Client: The target is UDP-4-amino-4,6-dideoxy-N-acetyl-beta-L-altrosamine N-acetyltransferase from unclassified Sulfurimonas.

Target sequence: MTNIKLLNFTELSYELTLMVLSWRNHEKVRKYMLSQDEISLKNHLDFIEYLKTTKEKLYFLVEQNDDFIGVIDFYNFKNSSCEFGLYANPEIKLAGIGKILIESSIEYAFDILKLSSLKLEVFADNEKALGLYKSFNFKEYAQKKIDEKTLILMELNNKEKRNEDS

Starting minibinder: MSTEELLALFALKTDNGEEYSPILRRYLRGLSREDVRRIRRRVRRRAAAIIREAEEENGDDPDEIAYEAFKRIHKLIRRTIAEFRRR

Computed backbone of the complex, before any changes:
Amino acid sequence: MTNIKLLNFTELSYELTLMVLSWRNHEKVRKYMLSQDEISLKNHLDFIEYLKTTKEKLYFLVEQNDDFIGVIDFYNFKNSSCEFGLYANPEIKLAGIGKILIESSIEYAFDILKLSSLKLEVFADNEKALGLYKSFNFKEYAQKKIDEKTLILMELNNKEKRNEDS
Amino acid sequence: MSTEELLALFALKTDNGEEYSPILRRYLRGLSREDVRRIRRRVRRRAAAIIREAEEENGDDPDEIAYEAFKRIHKLIRRTIAEFRRR
């Protein structure tokens, strides 16, 4: 059995706070973010202070078997659904990190938060992530154009919760 | 946070029962206390220079100095451990 722990950003030590910022700013991670600019440590710390007072966002460092493997986050909560994002630790070579992060996101959203659906946005040219989301049965429901890039919007419904909130 | 506090946070500081940084646990797995001590000495010799370089590059911005030093020192730690394991 895999031992997965979720460590809330609001409870991270200073060292772990710097670590997740270094991942977010890593070229391999940054290129697939809506904002590709580097985030300053000041802005990162301000964001964590904001997380301490909001109910609108949840950010977790993910630990698997004493390895820090990535970040998952949840936002835009409404109608028994939310959106999520993730990024993998770019400094380690472990197979299947993306799969584990997606699984952890689905489990938290459906089993802990008891949501009816989980949504995401992914650039169409991020073919690895798009293929991985499809393998978890996420279905495209819309697209957006941002500048000259296409952003694909996908949704996974919780099969144990057939919610008729309409 | 001071330069010395930053070194304590990022250094392999515990031969005396203190816990290692959780970031370093995976990198230190299987190494003896003596190996860790040798790695710590090598890293520490370079760490002070790295902090001075970060200070020169970032002026009086303590957050940017800490962040830049963190990135370089952890890269140094990982590289040093990898070199040691190849022997």

All structures and binding outcomes here are predictions, computed from models rather than measured.

What happens with I23L in the binder's helix 2 and H74L in helix 4?

Consultant: The ranking hardly moves, so the starting design remains the current lead. I23 nestles against target E15, L16 and M19, while leucine keeps only M19. Position 74 gives up a faint contact with target E15.

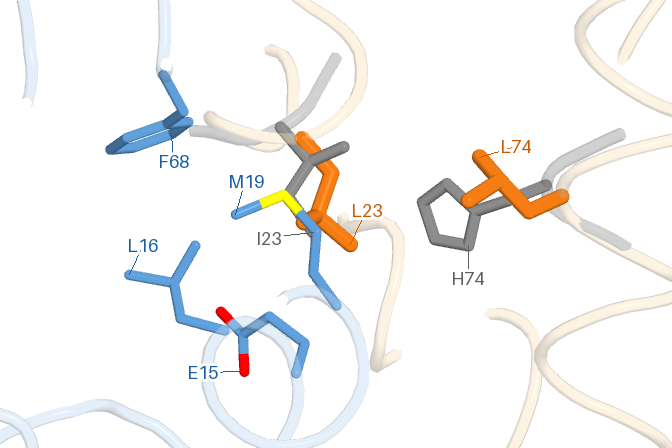
I23L and H74L near target E15, L16 and M19, with old side chains gray, new ones orange and target residues blue. Each close-up shows one of several predicted models, with close polar atoms joined by dashes; only those that persist from model to model count as bonds in the text.

Client: And A66E, in helix 4?

Consultant: It ranks about level and is not kept. Alanine only grazes target Y14 and L18. Glutamate reaches Y14 and hydrogen-bonds to it, without a clear predicted benefit.

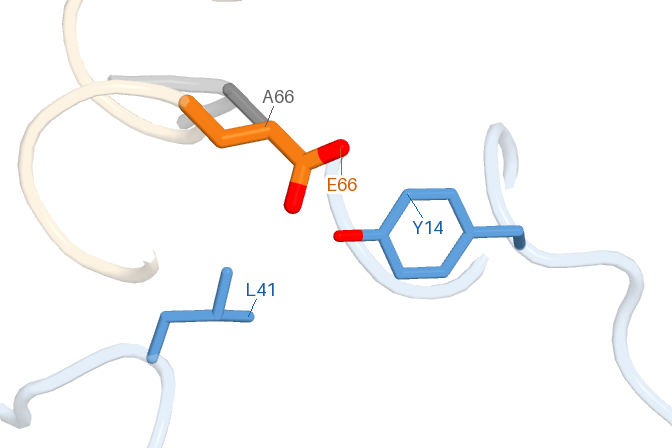
A66E with target Y14 and L41.

Client: What about A49E, in helix 3?

Consultant: This ranks higher and becomes the current lead. Neither residue has a lasting target contact, so the contacts don't explain the gain.

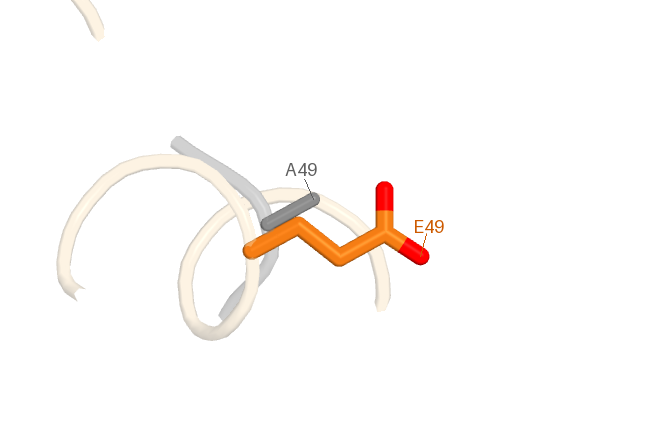
A49E, with no target residue close enough to show.

Client: How does F70A, in helix 4, fare?

Consultant: It ranks far lower. The phenylalanine ring lies against target L18 and M19, whereas alanine just brushes L18. Removing the ring probably leaves this hydrophobic patch poorly covered.

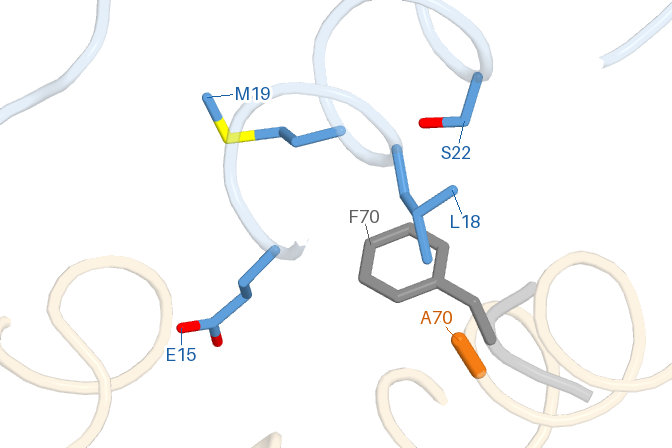
F70A with target E15, L18, M19 and S22.

Client: And R78D, further along that helix?

Consultant: The design ranks lower. R78 forms a salt bridge with target E91, and aspartate loses the contact. A short, negative side chain is presumably a poor partner for glutamate.

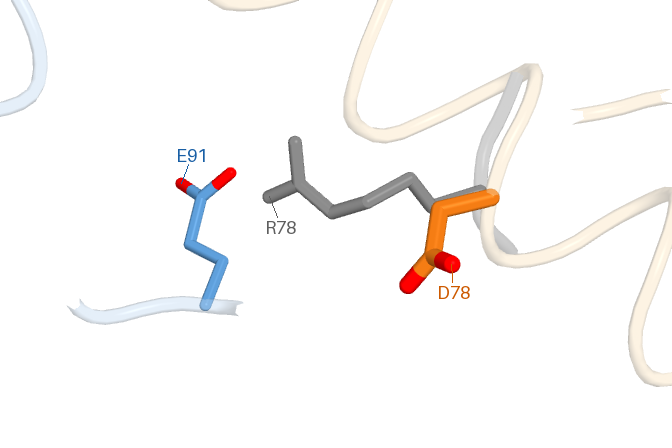
R78D with target E91.

Client: Suppose I23M is paired with R29H, in the loop after helix 2?

Consultant: Together they rank much lower. Methionine retains target E15 and M19 but loses L16, and histidine drops R29's salt bridge to target D67. Since I23L also loses L16 in a trial that ranks level, I suspect the salt bridge, but neither mutation is tested alone.

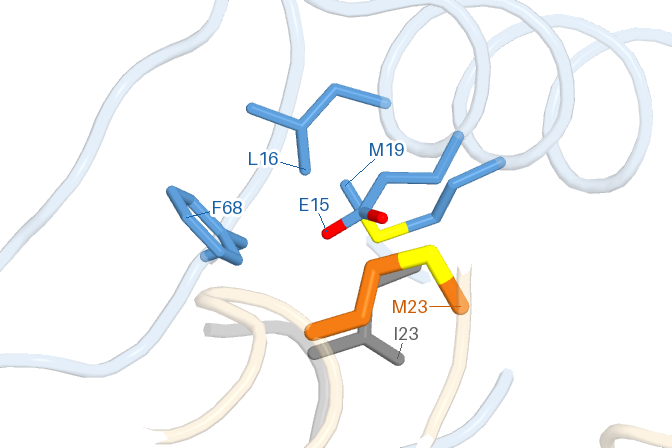
I23M with target E15, L16, M19 and F68.

Client: What do Y67M and R78A do in helix 4?

Consultant: They put the design far below the current lead. Y67 rests against target L18, L21, S22 and L41, and hydrogen-bonds to N25 and the S22 backbone. Methionine loses L41 and the hydrogen bonds, while alanine gives up the E91 salt bridge. Either mutation could contribute.

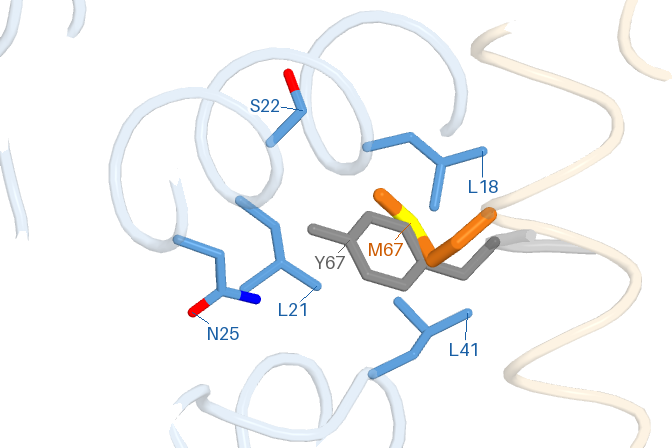
Y67M with target L18, L21, S22, N25 and L41.

Client: How about Y67F with K13V, in the loop after helix 1?

Consultant: That ranks far lower, and the model cannot place the binder reliably. Phenylalanine keeps the ring but lacks tyrosine's hydrogen-bonding hydroxyl, which may matter. K13 has no persistent target contact, yet valine could disturb its loop, so the cause is uncertain.

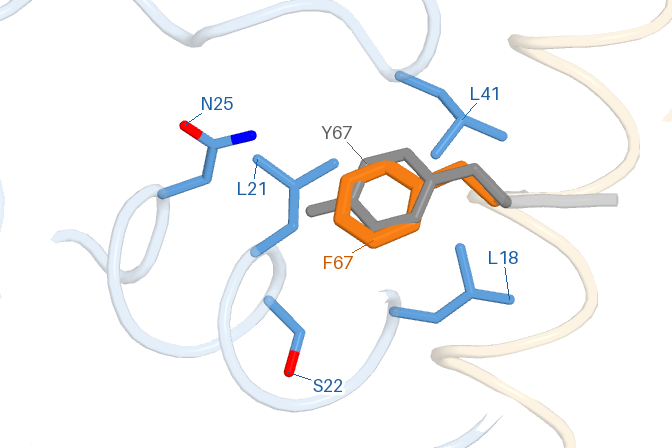
Y67F with target L18, L21, S22, N25 and L41.

Client: And Y67R alone?

Consultant: It also ranks far lower, with no dependable binding position. This trial isolates Y67. Arginine can hydrogen-bond, but its flexible, charged side chain seems a poor replacement for a ring among the target's leucines.

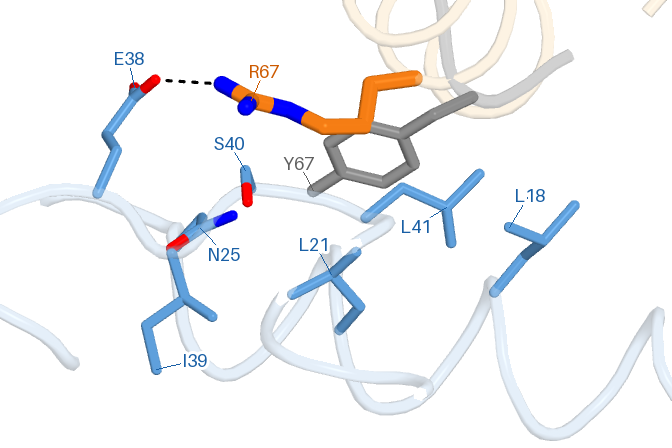
Y67R with target L18, L21, N25 and L41.

Client: What of F10Y in helix 1, with S21A in the loop before helix 2?

Consultant: The pair ranks lower. F10's light contact with target E15 disappears, and alanine lacks the hydroxyl that S21 uses to hydrogen-bond to E15. Binder I23 also loses E15, and L9 loses target Y14. A new hydrogen bond from binder H74 to target E91 apparently cannot compensate.

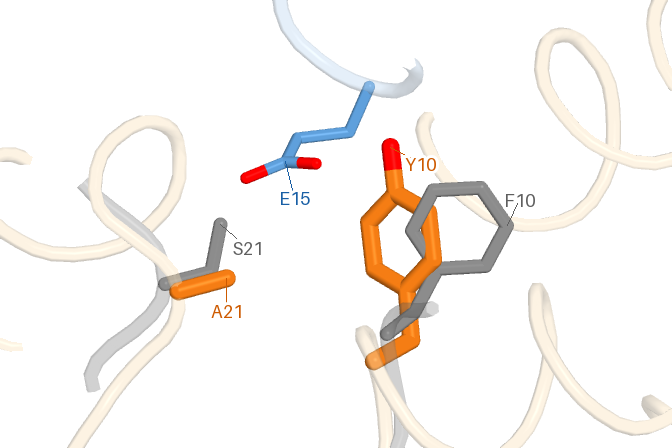
S21A and F10Y with target E15.

Client: Next, A11G just after helix 1, and E55M in helix 3?

Consultant: This ranks higher, and both mutations join A49E in the current lead. Neither position holds a target contact before or after. Elsewhere, binder P22 gains target L16, while R26 gains a salt bridge to target D66 and R29 a hydrogen bond to its backbone, though R26 stops leaning on D67. The effect may be indirect, and neither mutation can be credited alone.

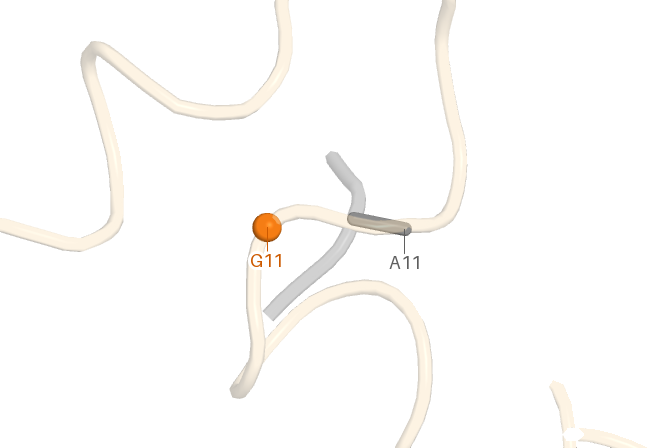
A11G, with no target residue near enough to draw.

Client: What does S21Y do alongside F70M?

Consultant: The ranking falls far lower. Tyrosine loses serine's hydrogen bond to target E15. Methionine still meets target L18 and M19, but not E15 and S22 as F70 does. Binder P22 also loses target L16 and F68, and R26 its D66 salt bridge, suggesting a wider disturbance.

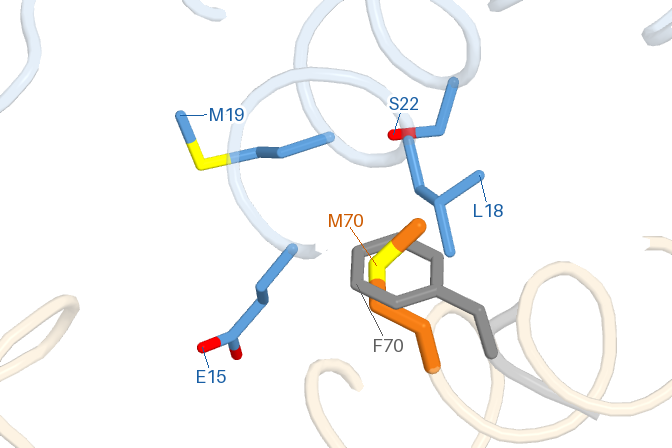
F70M with target E15, L18, M19 and S22.

Client: And F10Y with S21A again, on the current lead?

Consultant: This time they rank far lower. F10's snug contact and S21's hydrogen bond with target E15 both dwindle to glancing touches. Binder P22 loses target L16, and R29 its D66 salt bridge. The arrangement around E15 seems sensitive, though the two mutations are never separated.

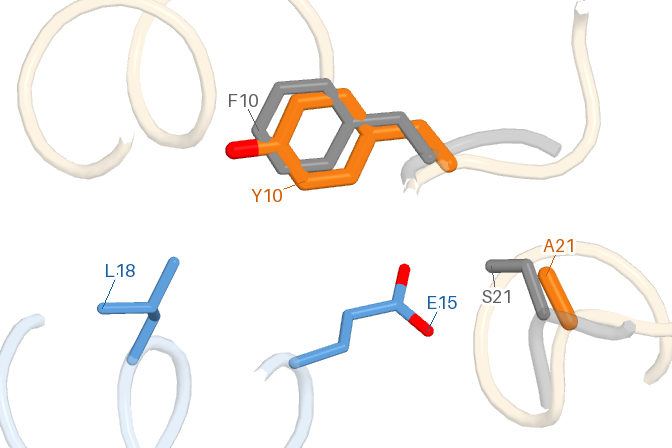
F10Y and S21A with target E15 and L18.

Client: How do Y27R in helix 2 and K71L in helix 4 compare?

Consultant: They rank higher and are carried into the current lead. Neither old residue has a stable target contact in the preceding lead. R27 now forms a salt bridge with target E91, and L71 settles against target S22, which binder F70 releases. Charge pairing and added packing are both plausible reasons.

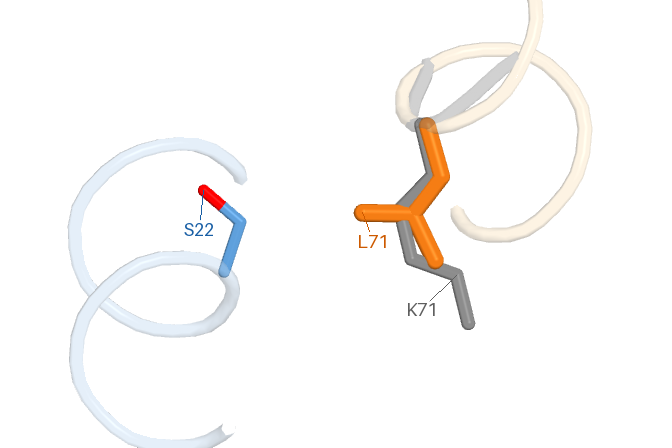
K71L with target S22.

Client: What about Y67L with R78Y?

Consultant: That combination ranks much lower. Leucine holds none of Y67's contacts, uncharged tyrosine loses R78's link to target E91, and binder L71 slips off target S22. Hydrophobicity alone seems insufficient at 67, although R78Y may share the blame.

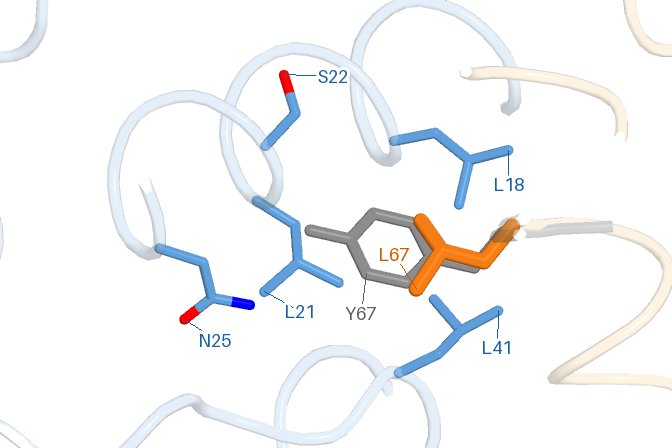
Y67L with target L18, L21, S22, N25 and L41.

Client: And F10L with R26F, in helices 1 and 2?

Consultant: The result ranks far lower. Leucine only skims target E15 and L18. Phenylalanine at 26 lies against target D67, F68 and I92, but forfeits arginine's salt bridges to E63 and D66, and binder R29 loses its bonds to D66 too. This acidic patch probably prefers positive charge, though F10L may contribute.

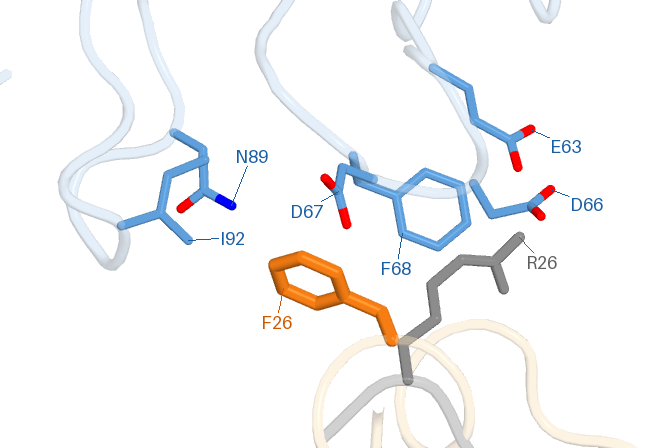
R26F with target E63, D66, D67, F68 and I92.

Client: Which design is best overall?

Consultant: The current lead, carrying A11G, Y27R, A49E, E55M and K71L. It ranks far higher than the start, with a confidently predicted interface.

Final sequence: MSTEELLALFGLKTDNGEEYSPILRRRLRGLSREDVRRIRRRVRRRAAEIIREAMEENGDDPDEIAYEAFLRIHKLIRRTIAEFRRR

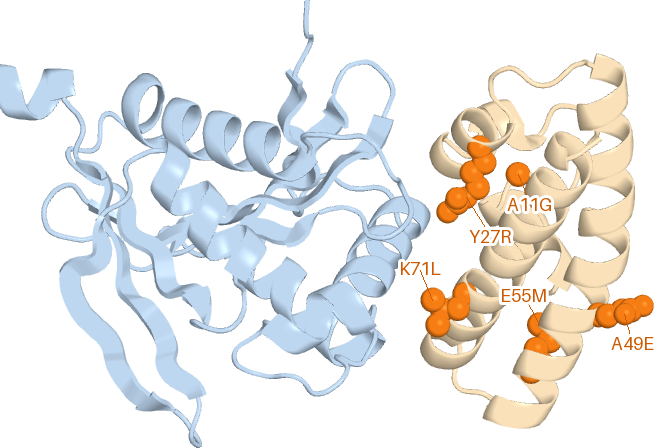
The final complex, with the target pale blue, the binder pale orange and side chains that differ from the start as orange spheres.

Client: So what does this target want from a binder?

Consultant: The predictions favor large aromatic side chains against the target's helical face: Y67 to cover L18, L21, S22 and L41 and hydrogen-bond to N25, and F70 over L18 and M19. Single mutations support both, and L71 adds contact with target S22.

They also favor arginines facing the acidic residues: R26 and R29 at target E63, D66 and D67, and R27 and R78 at E91. Only R78 is tested alone. Around target E15, they favor keeping F10 and the small hydrogen-bonding S21, on evidence from paired mutations, with a hydrophobic residue at 23 against target M19.

The changes to avoid, by these predictions, are replacing Y67, shrinking F70, and removing or reversing the positive charges. An extra hydrogen bond need not raise the ranking, while mutations away from the interface sometimes do.